The binder covers a largely helical surface on a reverse transcriptase zinc-binding domain-containing protein from Armillaria. The surface mixes nonpolar and charged side chains and takes in a loop at the start of the chain. All structures here come from a model, and the effects on binding are predicted from those structures, not measured.

Target sequence: MSSHILTVEVLRWRERYRKFVPRKWRLCRFCAVSVEDEVHALLFCMGHVDLVHRRDRFFADVTVIIPAFHDLRTSACTGLEQSSFLLRAPRLQYIVGKYVHDILGIFATVPVYVPPSALWEHCTDVDL

Starting binder, 64 residues: PKKEFIIDTMFILLRLFQRLIKYYEEELKKSGGSEKTKEIIKDLIRTYHFLKHIFRYFIEEEEQ

Co-folded model of the target and the binder:
Amino acid sequence: MSSHILTVEVLRWRERYRKFVPRKWRLCRFCAVSVEDEVHALLFCMGHVDLVHRRDRFFADVTVIIPAFHDLRTSACTGLEQSSFLLRAPRLQYIVGKYVHDILGIFATVPVYVPPSALWEHCTDVDL
Amino acid sequence: PKKEFIIDTMFILLRLFQRLIKYYEEELKKSGGSEKTKEIIKDLIRTYHFLKHIFRYFIEEEEQ
């Protein structure tokens, strides 16, 4: 299999930095509290009203098709487990694809967060 | 921007599948081989390879 697809898949968020920044400092451009990864962007970020509104509609659409999703969201399930539910349901494929596309459009309106180098320049954590 | 967003969407989905497979593989180690967890991993791997196969054709077509 082509490994260049796997390598390129992190370019979207990292490409905008231009610097090597430890993962824990790659904070969300909207909330600046959590690391801006896929799960945060799609399921949890409250830092932009358009994200919250679009997510609420997405959750409503999903719940209409699969009512059990409401119970899943109120359970102890992690964001990864919620993502697994959404990605494994064939009836949701178009809704999920459209949702991811719309969320990326909202994120594209604001530049990535750039932390002050003084916060991490002596950090020994190199988790990428 | 329309093709760029489709490519970005596909990369996000591929990364989610990779993270999920890794997550459930670690859960399988803890559980000692739960059959439910094995089925989840099997579904995720099958869907991931299907999506990656389609995505590779899309990227190769664009490179031409």

The first design swaps F5M in helix 1 of the binder. The model cannot place the starting binder reliably, so F5 has no assignable contacts. The variant comes out ahead in the prediction and becomes the best design so far. M5 lies against target L104, where a flexible nonpolar chain may fit more easily than a rigid ring.

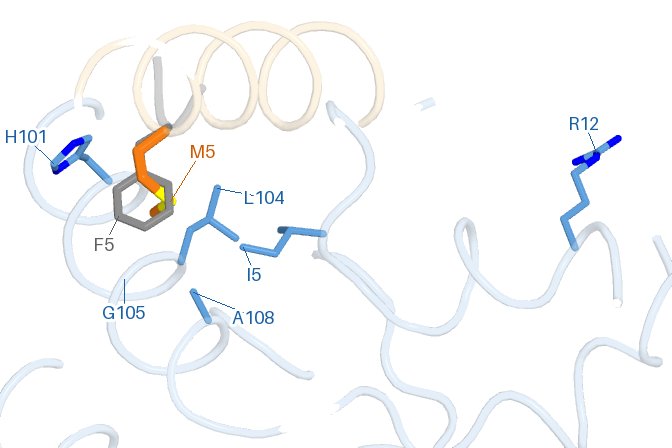
F5M near target I5, H101, L104 and G105, with the old side chain gray, the new one orange and target residues blue. In every panel, a dashed line is a polar contact in that particular model; the description keeps to bonds found in a majority of the models.

E4R reverses the charge of a neighboring binder residue that has no lasting contact with the target. Computed binding stays about level, and the swap is set aside. R4 only grazes target S2. Binder D8 and F11 pick up contacts with target I5 and H4, to no evident benefit.

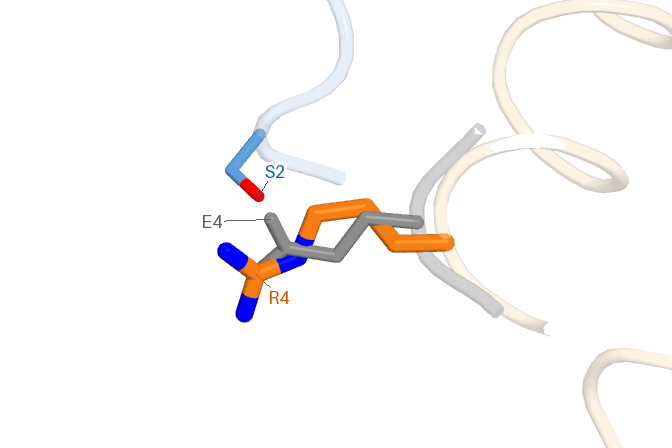
E4R beside target S2.

R15I replaces a helix 1 arginine that rests against target E38 and forms a salt bridge with it. The prediction hardly moves, so R15 stays. Isoleucine just brushes E38, which suggests that this ion pair adds little on balance.

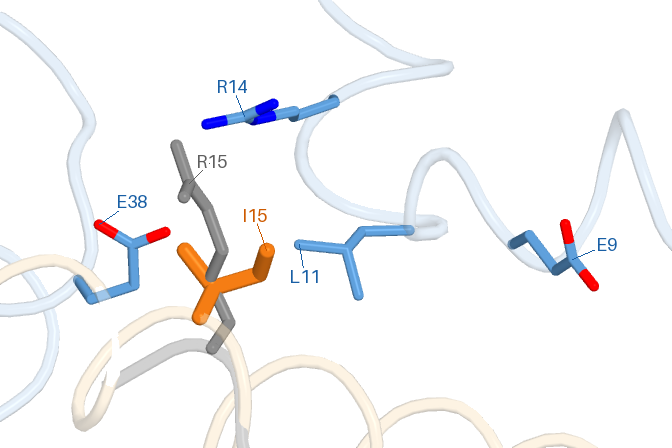
R15I with target E9, R14 and E38.

In the next design, F17P removes a helix 1 ring that sits against target L87. By the model, binding is about as likely as before, and F17 is retained. Proline still meets L87, but the binder shifts: its T47 gains a hydrogen bond to the L87 backbone, while its Y23 loses one to target E81. These changes may offset each other, and proline remains a risk within a helix.

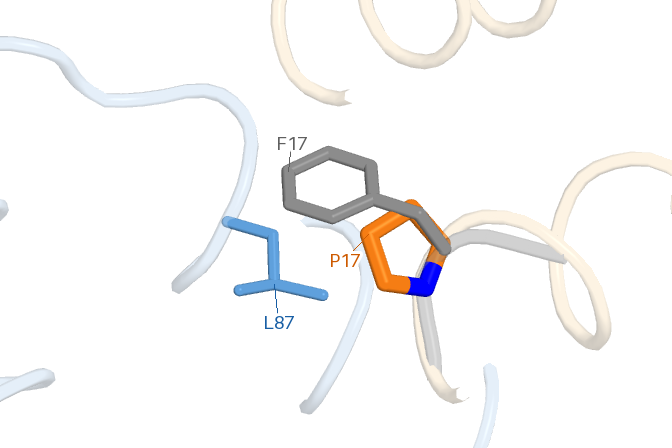
F17P next to target L87.

Binder L16, in the middle of helix 1, nestles against target S83 and L87. With L16N, computed binding goes down sharply. The model no longer settles on a placement, probably because a polar amide is a poor substitute for leucine on a mostly nonpolar patch.

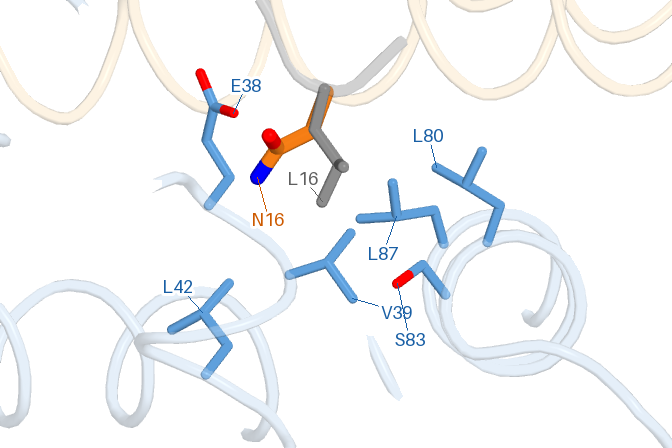
L16N laid onto the earlier design's pose, with target L42, L80, S83 and L87.

One turn earlier, I12R alters a binder residue that touches target E38, V100 and L104. This design falls far behind in the prediction, and its position on the target becomes uncertain. Arginine could in principle pair with E38, but crowding a long, charged chain against V100 and L104 likely costs more.

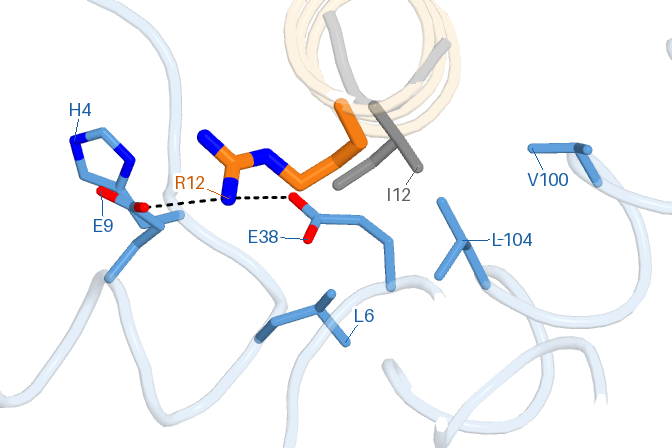
I12R among target L6, E38, V100 and L104.

Y23E changes a tyrosine late in helix 1 that leans on target L80 and E81 and hydrogen bonds to the latter. The model finds the variant less likely to bind and gives no dependable arrangement for it. Glutamate would remove the ring covering L80 and bring a negative charge toward E81, and either could explain the loss.

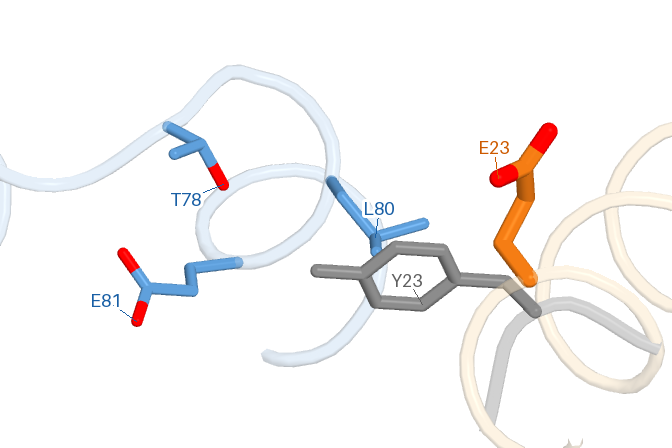
Y23E with target L80 and E81.

On helix 2 of the binder, I40 lies along target R88. The swap I40D comes out behind in the prediction, with no well-defined binding mode. Despite the attractive charge, a short aspartate presumably cannot replace isoleucine's contact with the arginine's hydrocarbon stem.

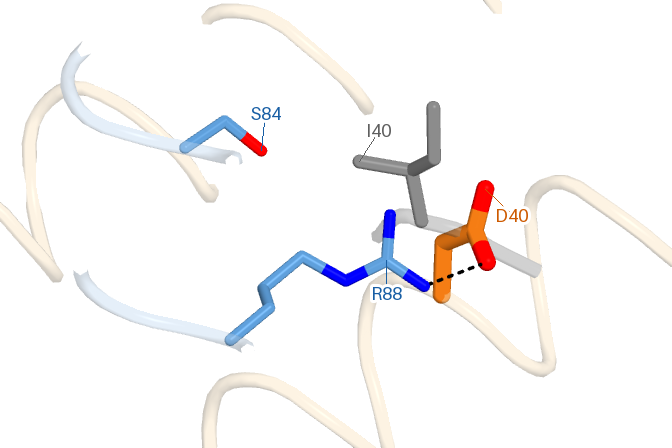
I40D near target S84 and R88.

Back on helix 1, L20R replaces a leucine seated against target L80, S83 and S84. The design is much less likely to bind, by the model, which cannot fix its orientation. The site seems to suit a compact nonpolar group, with little room or compensation for a buried charge.

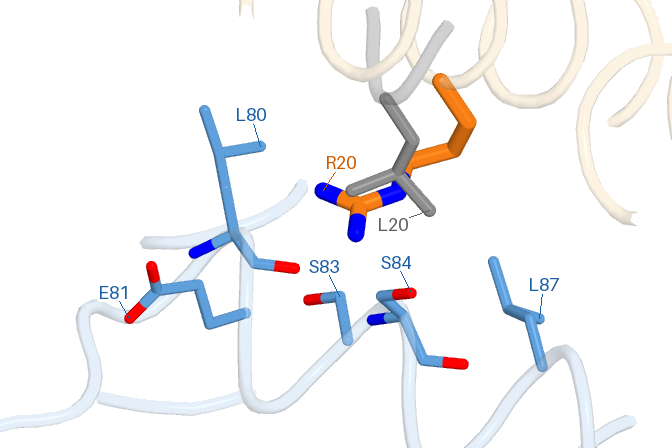
L20R laid onto the earlier design's pose, with target L80, S83, S84 and L87.

L16V puts valine in place of the binder leucine that contacts target S83 and L87. Computed binding goes down, and the placement is again unreliable. Taken with the larger loss for asparagine, this suggests that nonpolar character helps but is not enough. Valine has less reach than leucine and is less suited to a helix.

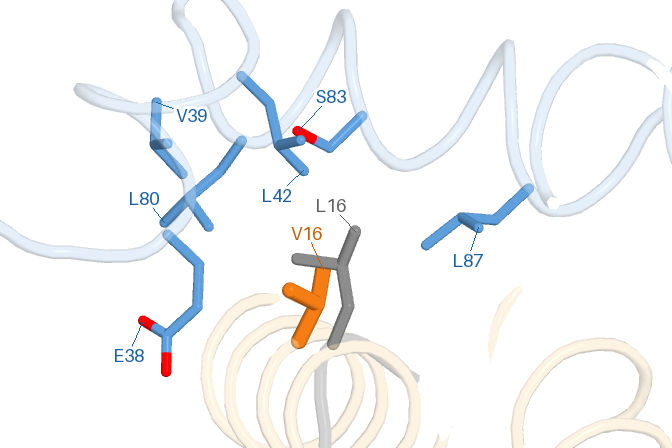
L16V with target L42, L80, S83 and L87.

I7T makes a helix 1 position more polar, at a spot where isoleucine has no consistent partner on the target. The prediction is essentially unchanged, and the swap is not kept. Threonine finds no partner either, as expected for a position outside the interface.

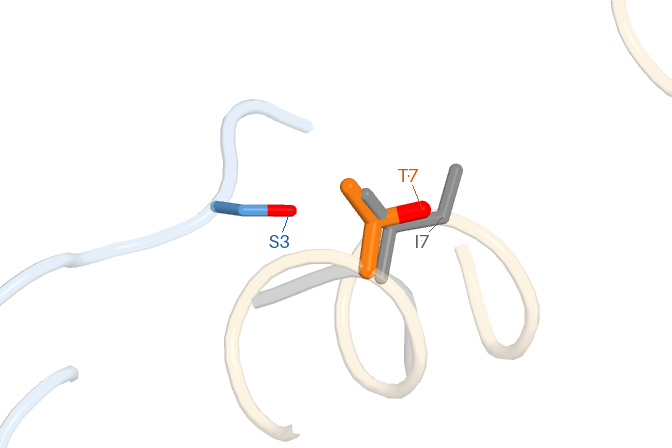
I7T with target S3.

Binder L44, a turn beyond I40 on helix 2, also presses on target R88. L44P leaves the design behind in the prediction, without a clear docking position. Proline shortens the side chain and removes a backbone hydrogen bond donor, so lost contact and a distorted helix are both plausible causes.

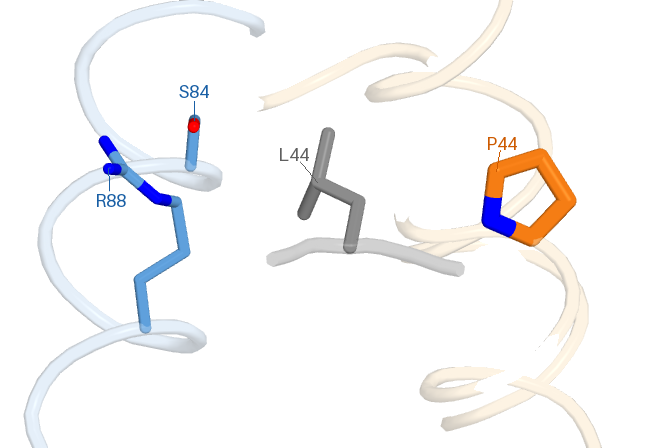
L44P laid onto the earlier design's pose, with target S84 and R88.

E4Q neutralizes the binder glutamate that makes no persistent contact. Computed binding holds steady, so E4 remains. Glutamine also stays clear of the target, although binder D8 comes to rest on target I5. Negative, positive and neutral side chains thus fare alike at position 4.

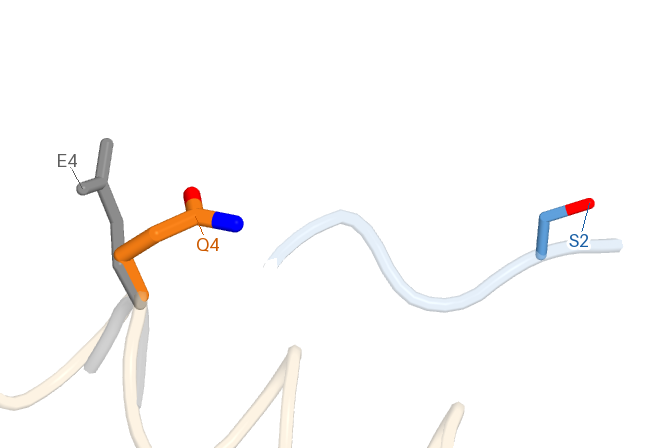
E4Q beside target S2.

D8K reverses the charge of a helix 1 aspartate that only skims target L104. Computed binding goes up, and this design, carrying F5M and D8K, is now the best so far. K8 lies against S3 and I5 in the target's N-terminal loop. Binder M5 adds a contact with target H101, while binder I12 loses its contact with target E38. No salt bridge appears for K8, so the gain may owe more to lysine's long hydrocarbon stem than to its charge.

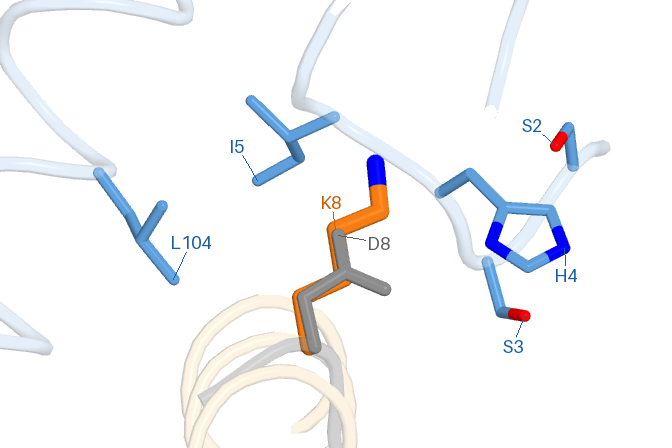
D8K with target S3, H4, I5 and L104.

M5F restores the original phenylalanine where binder M5 now touches target I5, H101, L104 and G105. The reversal comes out behind in the prediction, so methionine stays. F5 reaches the same residues, and the contacts alone do not explain the drop. Both comparisons at this position favor methionine, perhaps because it adapts better to the surface.

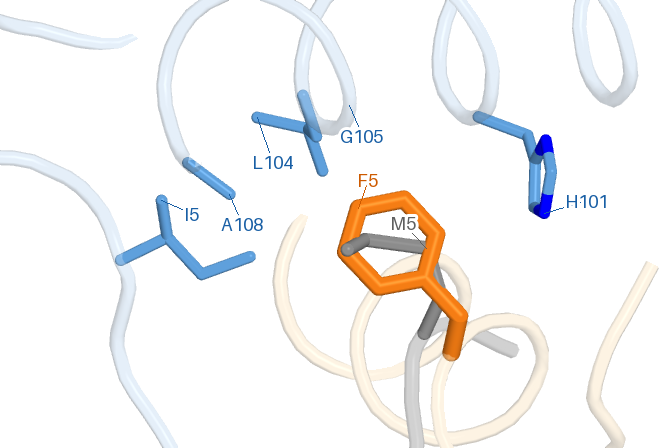
M5F among target I5, H101, L104 and G105.

I6F enlarges the adjacent binder residue, which is in marginal contact with target H101. By the model, the design is neither more nor less likely to bind, and it is not carried forward. The ring finds no regular partner, and binder I12 regains its contact with target E38 without apparent effect.

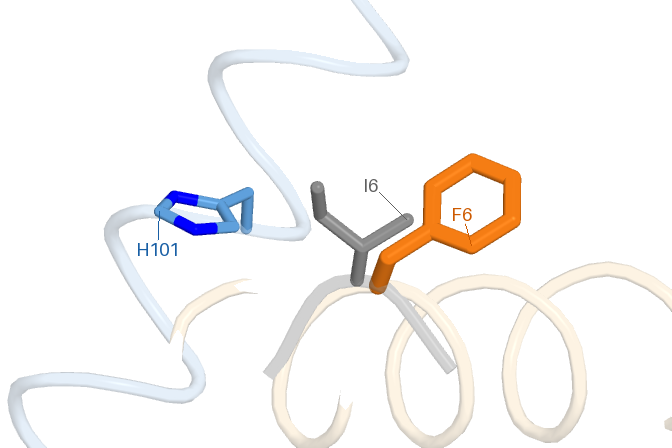
I6F near target H101.

I40E places glutamate where the helix 2 isoleucine rests on target R88. Computed binding falls, and the model loses a definite position for the binder. Glutamate is longer than aspartate, yet both are disfavored, which points to a need for nonpolar contact here over charge pairing.

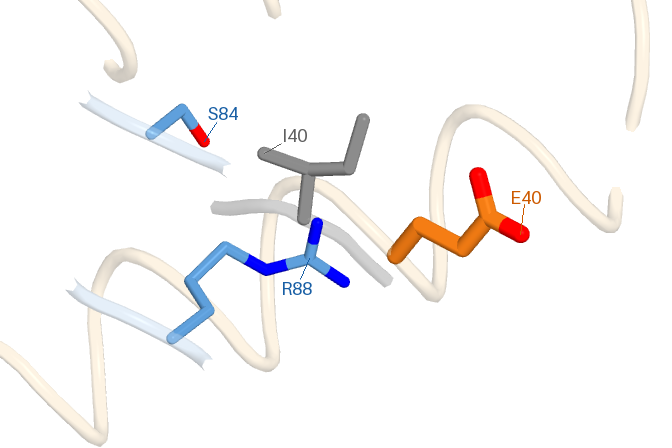
I40E laid onto the earlier design's pose, with target S84 and R88.

Further along helix 2, T47N replaces a threonine that makes only glancing contact with target L87. This design comes out far ahead in the prediction, and the swap is kept. N47 hydrogen bonds to the backbone of target L87 and R88. Its amide reaches further than threonine's hydroxyl and probably satisfies exposed backbone groups near the end of that target helix, anchoring helix 2.

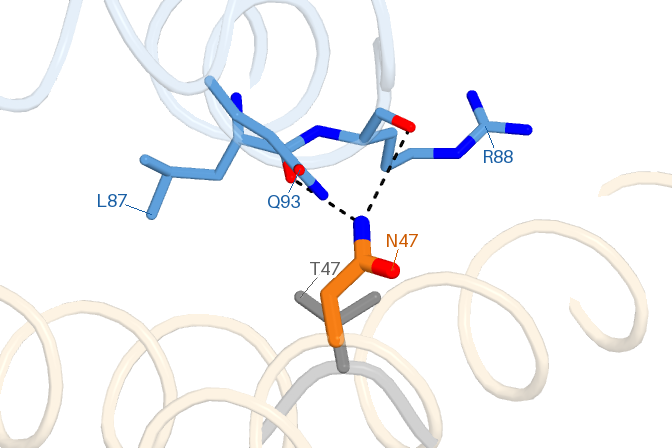
T47N with target L87, R88 and Q93.

The best design overall carries F5M, D8K and T47N. It is far more likely to bind than the start, by the model, and its interface is predicted with confidence.

Its sequence is: PKKEMIIKTMFILLRLFQRLIKYYEEELKKSGGSEKTKEIIKDLIRNYHFLKHIFRYFIEEEEQ

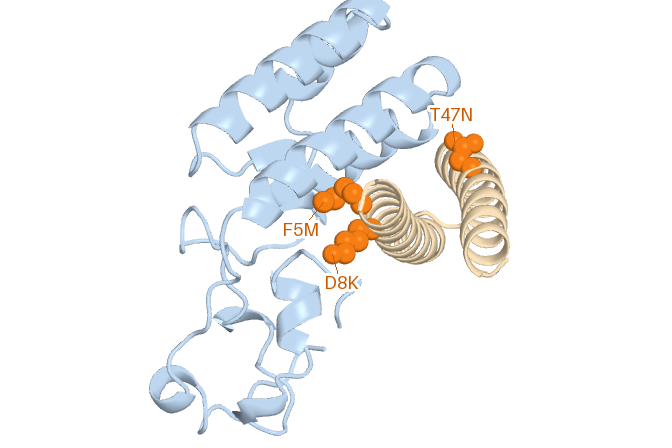
The whole final complex, with the target pale blue, the binder pale orange and the side chains that differ from the start as orange spheres.

On this target, the predictions favor a nonpolar stripe along binder helix 1. M5 meets target I5, H101 and L104, and I12 meets L6, V100 and L104. Binder L16 and L20 cover the patch around target S83 and L87, with the Y23 ring over L80. At the N-terminal loop, the long side chain of binder K8 is preferred to aspartate. On helix 2, the model favors nonpolar I40 and L44 against target R88, and asparagine at 47 to hydrogen bond with the backbone of L87 and R88.

Salt bridges border these contacts in the final model, joining binder R15 to target E9, binder R19 to D37 and E38, and binder D43 to R88. Their value is uncertain: R15 and R19 also sit near target R12 and R23, respectively, and R19 and D43 were never varied. Binder positions 4, 6, 7, 15 and 17 tolerate the swaps tried without gaining from them. The predictions argue against phenylalanine at 5, arginine at 12 or 20, asparagine or valine at 16, proline at 44, and acidic residues at 23 or 40, even where an opposite charge on the target lies close by.